The target was a pentapeptide repeat-containing protein from Actinomycetes.

Target sequence: MKTDEAVLRQGPTEWNAYVRGRKAEGVRADLRDASLSGADLSGADLSHADLRGAVLTGSYMMSADLRGADLDGADLSEAYLIRADLANSRLVGAVLEGADLSGADLTGARLDPSFARSQVISDILTIWPD

Starting minibinder, 70 residues: PTEREVILAEVRELERIARHARKFSEEHKAKLRRDVIELGAEAARADLTEEERGRALEALFEAFMEIARG

Predicted structure:
């Protein structure tokens, strides 16, 4: 298990303190292929993180900061992304079936061309990239 | 969307978030509590039916209590 993944699994409080130091040093979080199914990540600062291929099935990411994160190929099925900030993120090849994007901000996000909004839960506050 | 639609959507979002409040930091829980209070003020003065307002304020009170417990 990579160091970043191990710290993130301790929870968002520990993660946010840890990643603040890493960002001050210019170090990007490396969470590629992380095993985070059902993880408690609400309010986590995952901005600009490398989450390619991460397994985030059913994870709790309510109000998480995912701005500029690379989620290409990540499995976000049934994830709770209520009010998450996904602006300018990459989601090509990501699985979003059943994810809850109510109130989420996807401004500038790059979605897979095959993505259909009917795959997810959303509301009138969800901001779509186009 | 209308002010009514926005308020009712935000109430539903906070209801769902509050069920998992114990997973947030104390800083985020404090912010969530402030959001609930502010939305309650908006709901009290907005052009909602009496039934809509009653349900919204009840849901927000329960969300506040869940966050406080959490």
């Amino acid at each position: 298990m990579k160091t970043d993944e191990a710290v993130l699994r301790q929870g968002p409080t520990e993660w946010n303190a840890y990643v603040r130091g890493r960002k001050a040093e210019g170090v990007r979080a490396d969470l590629r292929d992380a095993s985070l199914s059902g993880a408690d990540l609400s309010g986590a600062d995952l901005s600009h993180a490398d989450l390619r291929g991460a397994v985030l099935t059913g994870s709790y990411m309510m109000s998480a900061d995912l701005r500029g994160a690379d989620l290409d190929g990540a499995d976000l099925s049934e994830a709770y992304l209520i009010r998450a900030d996904l602006a300018n993120s990459r989601l090509v090849g990501a699985v979003l079936e059943g994810a809850d994007l109510s109130g989420a901000d996807l401004t500038g996000a790059r979605l897979d061309p095959s993505f259909a909004r009917s795959q997810v839960i959303s509301d009138i506050l969800t901001i779509w990239p186009d | 969307p209308t002010e009514r639609e926005v308020i009712l959507a935000e109430v539903r979002e906070l209801e769902r978030i509050a069920r998992h409040a114990r997973k947030f930091s104390e800083e985020h829980k404090a912010k969530l509590r402030r959001d609930v209070i502010e939305l309650g003020a908006e709901a009290a003065r907005a052009d909602l039916t009496e039934e809509e307002r009653g349900r919204a304020l009840e849901a927000l009170f329960e969300a506040f209590m869940e966050i406080a417990r959490g």

Every effect on binding was judged from modelled complexes, so structures and outcomes alike were computed rather than measured.

## Variant 1: position 14

In our computational screen, L to M at position 14 was predicted to leave binding about unchanged. In the binder's first helix, L14 had rested against target R83, which methionine only grazed. Small gains and losses elsewhere may have balanced out. The starting design remained the incumbent, the best design so far.

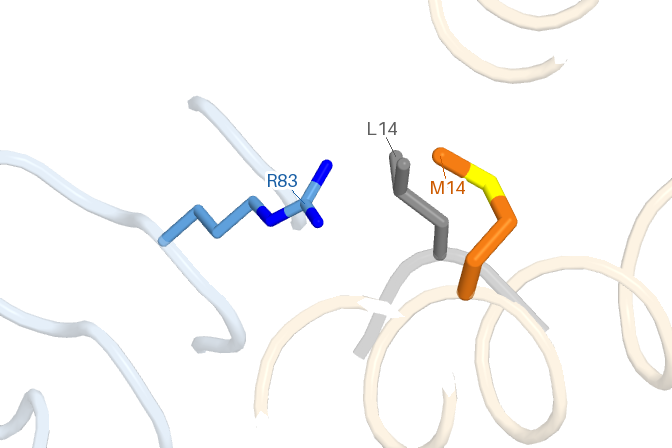
L to M at position 14 beside target R83, with the old side chain gray, the new one orange and target residues blue. Each close-up shows one of several predicted models, with close polar atoms joined by dashes; a bond that most other predictions lack is treated as absent in the text.

## Variant 2: position 5

Predicted affinity for the target fell after E to V at position 5. This first-helix glutamate had hardly reached target I124, whereas valine packed against it. That sensible hydrophobic pairing did not explain the drop, though binder R16 also lost contact with target I82. The edit was discarded.

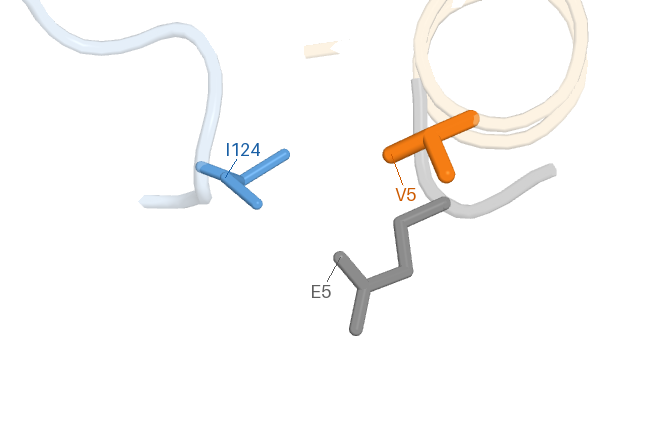
E to V at position 5, near target I124.

## Variant 3: positions 1 and 14

P to W at position 1 and L to E at position 14 sent predicted binding far below the incumbent's. The binder's terminal P1 had touched target I124, and L14 had touched target R83. The variant could not be placed reliably, so its contacts offered no explanation and neither edit could be singled out. Both were dropped.

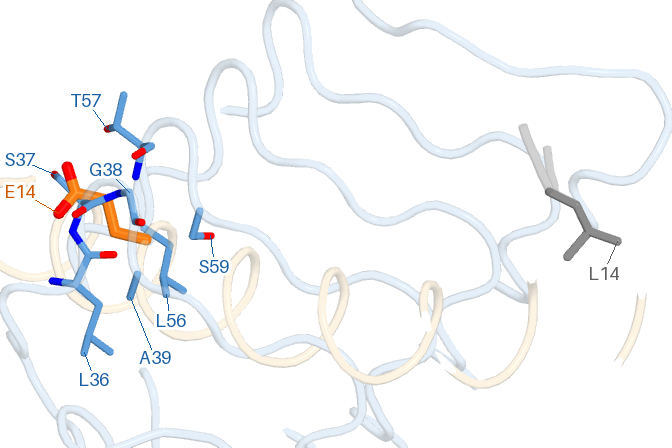
L to E at position 14, overlaid on the earlier pose, with target residues including L36, S37 and T57.

## Variant 4: position 13

The binder bearing E to P at position 13 was predicted to engage the target far less tightly than the incumbent. E13 had packed against target I82 and S102, formed a salt bridge with R83 and hydrogen-bonded to the G103 backbone. With proline, no dependable binding arrangement emerged. Lacking a backbone hydrogen-bond donor, it may have distorted the first helix, and it was not kept.

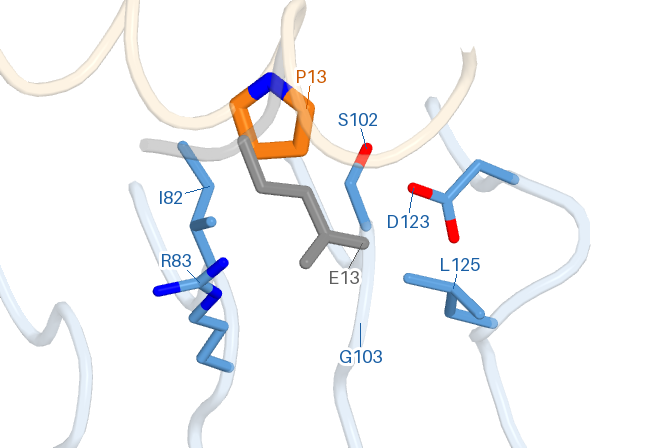
E to P at position 13, among target I82, R83, S102 and G103.

## Variant 5: positions 13 and 20

With E to I at position 13 and H to F at position 20, the modelled complex was tighter than the incumbent's. Binder I13 gave up glutamate's polar bonds but packed against target I82, R83 and S102. It also removed a negative charge near target D123, possibly relieving repulsion. Farther along the helix, F20 kept histidine's contacts with target Y60 and M62. The edits were not tested separately, and both entered the new incumbent.

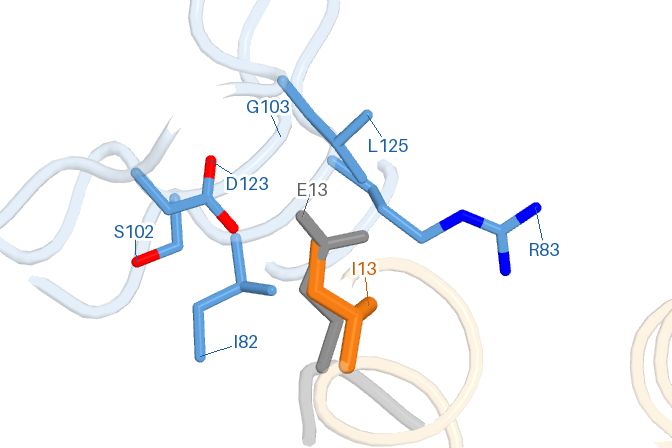
E to I at position 13, with target I82, R83, S102 and D123.

## Variant 6: position 17

The screen predicted that I to R at position 17 would weaken binding greatly. In the first helix, I17 had sat against target I82 and R83. The arginine variant had no trustworthy placement, perhaps because it traded hydrophobic packing for a positive charge beside the target's own arginine. Isoleucine stayed.

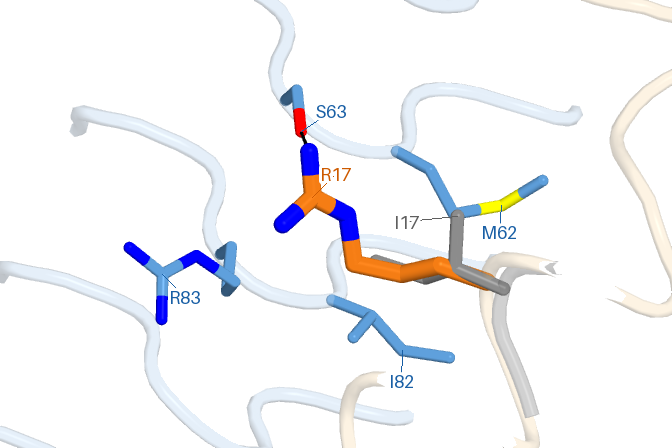
I to R at position 17, with target M62, S63, I82 and R83.

## Variant 7: positions 9 and 10

Computed affinity dropped sharply after A to L at position 9 and E to R at position 10. On the first helix, A9 had nestled against target I124 and L125, with E10 also touching L125. Added bulk or reversed charge could have disturbed this patch, but the modelled complex was too uncertain to tell. The incumbent stood.

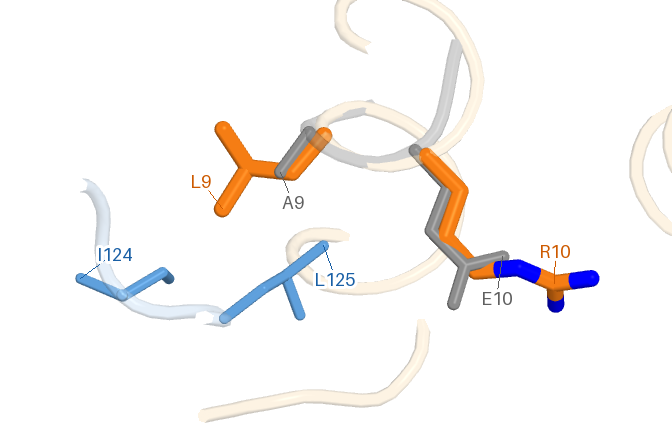
A to L at position 9 and E to R at position 10, beside target I124 and L125.

## Variant 8: positions 16, 17 and 23

Together, R to L at position 16, I to W at position 17 and K to I at position 23 took expected binding far below the incumbent's. These first-helix edits removed the charges behind the salt bridges from binder R16 to target D100 and binder K23 to target D40. They also put a bulky ring where I17 had fitted against target I82 and R83. Any of this might explain why no convincing complex formed. None was retained.

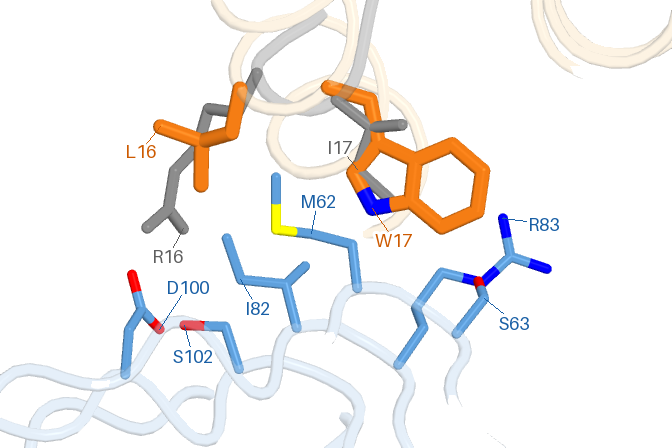
I to W at position 17 and R to L at position 16, with target I82, R83, D100 and S102.

## Variant 9: position 28

The binder carrying H to F at position 28 was predicted to hold the target far more tightly than the incumbent. In the second helix, H28 had touched only target G43. Phenylalanine spread across target S42, G43, M62 and S63, and binder I17 regained contact with target M62. The larger, nonpolar ring probably covered the methionine and its small loop neighbours better. This variant became the incumbent.

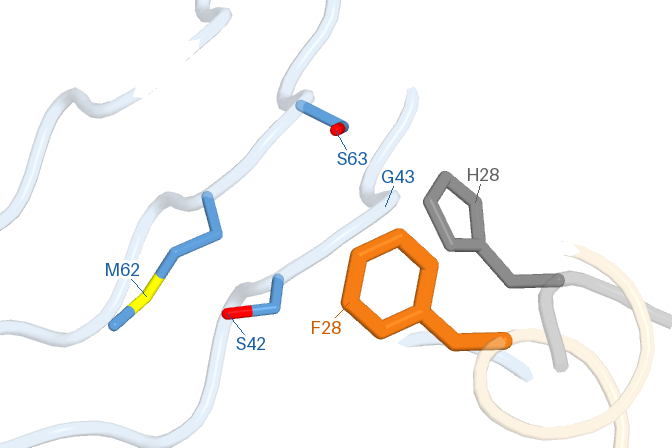
H to F at position 28, with target S42, G43, M62 and S63.

## Variant 10: position 9

With A to L at position 9 alone, the predicted complex was much weaker than the incumbent's. Leucine reached the same target residues as alanine, I124 and L125, but binder I13 lost its packing against target I82 and S102. The longer side chain may have propped the next helical turn away from the surface. Alanine was retained.

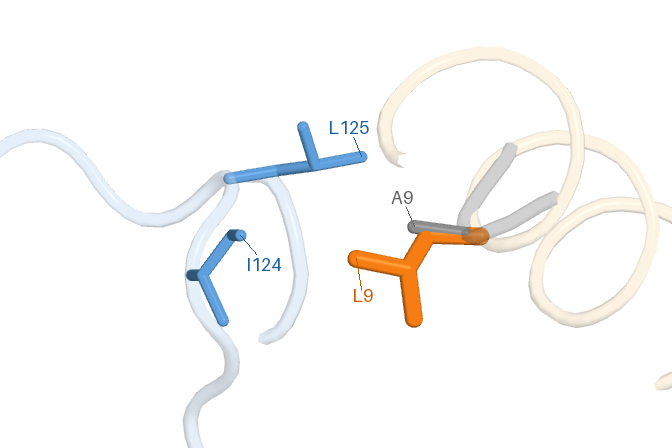
A to L at position 9, next to target I124 and L125.

## Variant 11: positions 16, 20 and 24

In the screen, R to K at position 16, F to H at position 20 and F to T at position 24 were together predicted to strengthen binding. Binder K16 preserved the salt bridge to target D100 and hydrogen bond to S102 while adding packing against I82. Binder H20, like phenylalanine, met target Y60, M62 and Y80. In the binder's loop, the smaller T24 largely let go of target S42 and M62.

Nearby, new hydrogen bonds joined the binder's S25 backbone to target D40 and binder E27 to target T13. The gains may have outweighed lost packing, including that of binder I13 against target I82, but no single edit could take the credit. All three were carried forward.

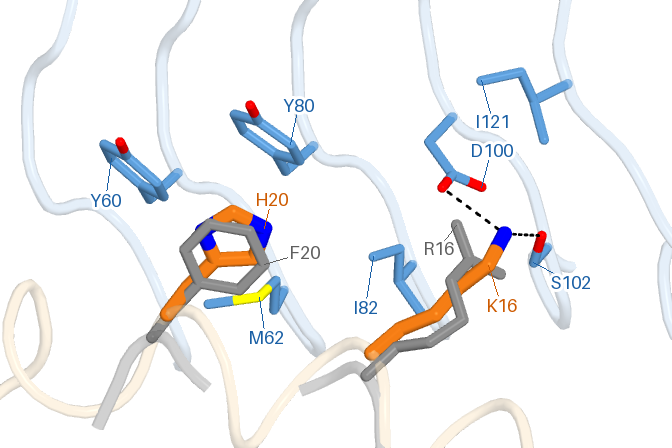
R to K at position 16 and F to H at position 20, with target Y60, M62, Y80, I82 and D100.

## Variant 12: positions 5, 13 and 24

Predicted affinity was essentially unchanged after E to V at position 5, I to Q at position 13 and T to F at position 24. Binder V5 packed against target I124, and F24 against target S42, Y60 and M62. The uncharged Q13 hydrogen-bonded to target R83 and D123. However, binder A9 lost target I124 and binder I17 lost target R83, possibly cancelling those gains. The incumbent remained.

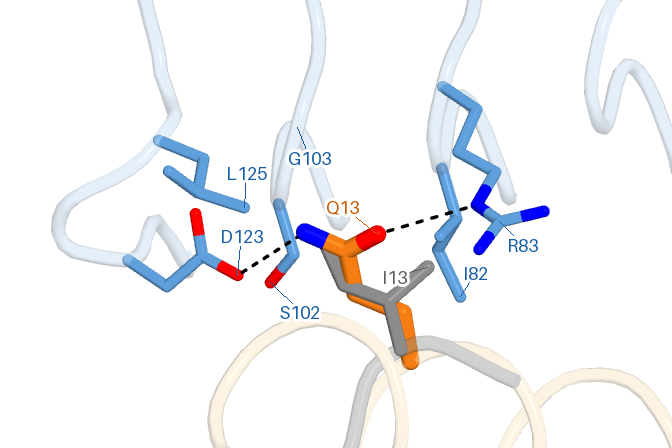
I to Q at position 13, among target I82, R83, S102 and D123.

## Variant 13: position 14

L to Y at position 14 left modelled binding about level with the incumbent's. Where leucine had only brushed target R83, tyrosine packed against it and formed a hydrogen bond. Yet R83 lost its contact with binder I17 and its salt bridge to binder D35, suggesting that it had merely exchanged partners. The edit was not adopted.

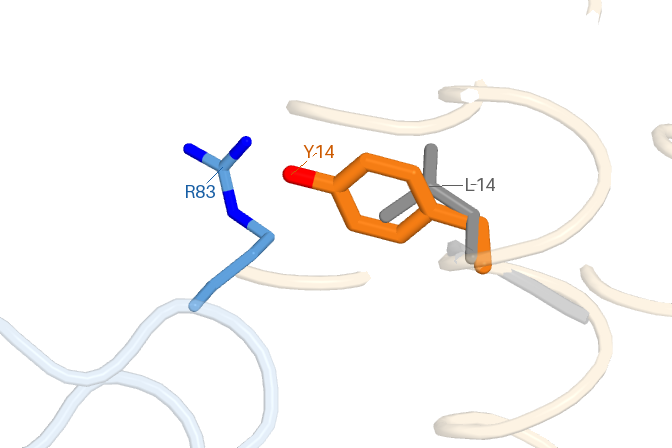
L to Y at position 14, beside target R83.

## Variant 14: positions 14 and 17

The binder bearing L to F at position 14 and I to L at position 17 was expected to engage the target about as tightly as the incumbent. Binder F14 gained packing against target R83, while L17 lost it but kept target M62 and I82. This looked like an even trade between hydrophobic neighbours, and neither edit was kept.

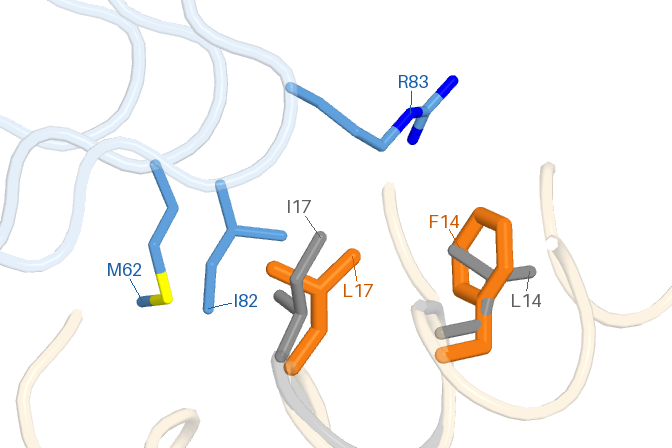
I to L at position 17 and L to F at position 14, with target M62, I82 and R83.

## Variant 15: position 1

With P to L at position 1, the computed complex was about as tight as the incumbent's. Proline had skimmed target I124, and leucine only skimmed I124 and L125, while binder V6 lost contact with target L125. The chain's tip seemed too peripheral for leucine to help, so proline stayed.

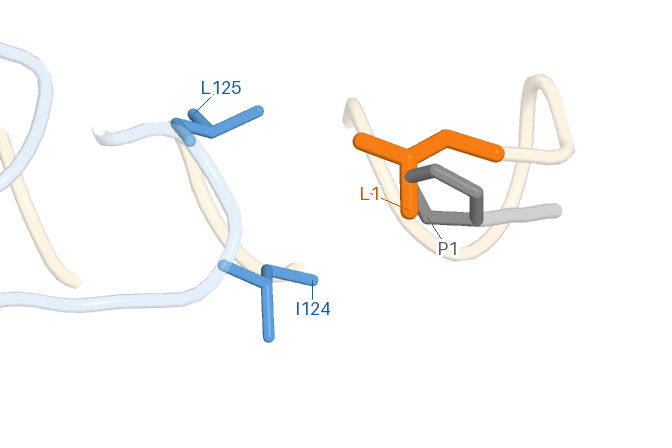
P to L at position 1, near target I124 and L125.

## Variant 16: positions 9, 25 and 28

Our screen predicted that A to L at position 9, S to M at position 25 and F to Y at position 28 would weaken binding severely. No reliable placement was found. Leucine at position 9, facing target I124 and L125, had already been costly alone. Methionine might also have disturbed the binder loop's backbone bond to target D40, and tyrosine added a hydroxyl to the ring that had covered target G43 and M62. All three edits were discarded.

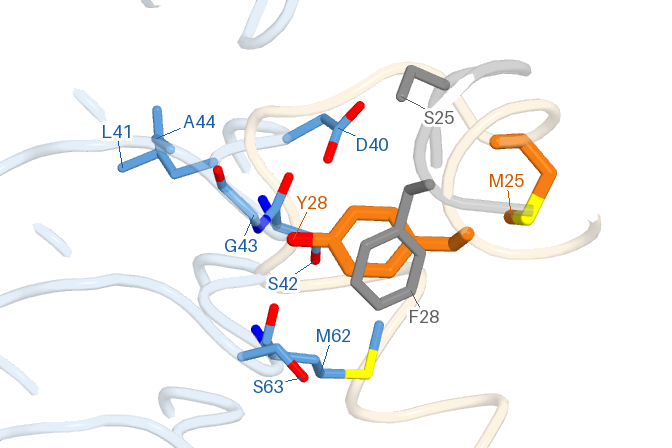
F to Y at position 28 and S to M at position 25, overlaid on the earlier pose, with target D40, S42, G43 and M62.

## The resulting design

Variant 11 was the best overall, with predicted binding far stronger than the start's. Its net edits were E to I at position 13, R to K at position 16, F to T at position 24 and H to F at position 28.

Final sequence: PTEREVILAEVRILEKIARHARKTSEEFKAKLRRDVIELGAEAARADLTEEERGRALEALFEAFMEIARG

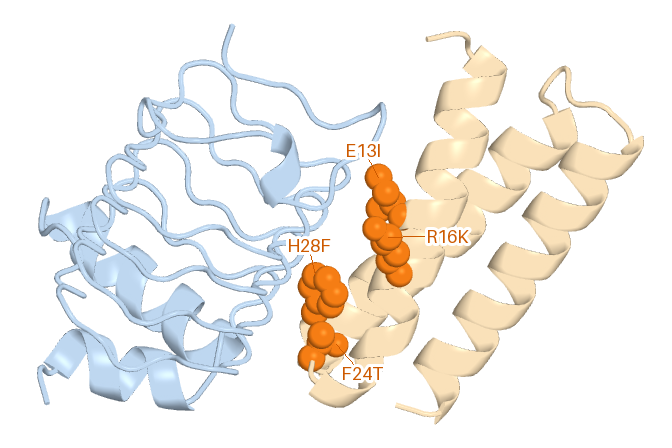
The final complex, with the target pale blue, the binder pale orange and side chains that differ from the start as orange spheres.

## What the predictions favored

The clearest preference was for phenylalanine at binder position 28, covering target S42, G43, M62 and S63. Along the first helix, the predictions favored a small alanine at position 9 against target I124 and L125, and an aliphatic side chain at 17 against target M62 and I82. Combined edits suggested an uncharged residue at 13 near target R83 and D123, a positive one at 16 for target D100, and a ring at 20 against target Y60, M62 and Y80. Polar links from binder S25, E27 and D35 to target D40, T13 and R83, respectively, rounded out the interface.

The predictions argued against leucine at binder position 9, proline at 13, arginine at 17 and, less strongly, valine at 5. Larger rings at position 14 brought no net benefit: their new contacts came alongside the loss of existing ones.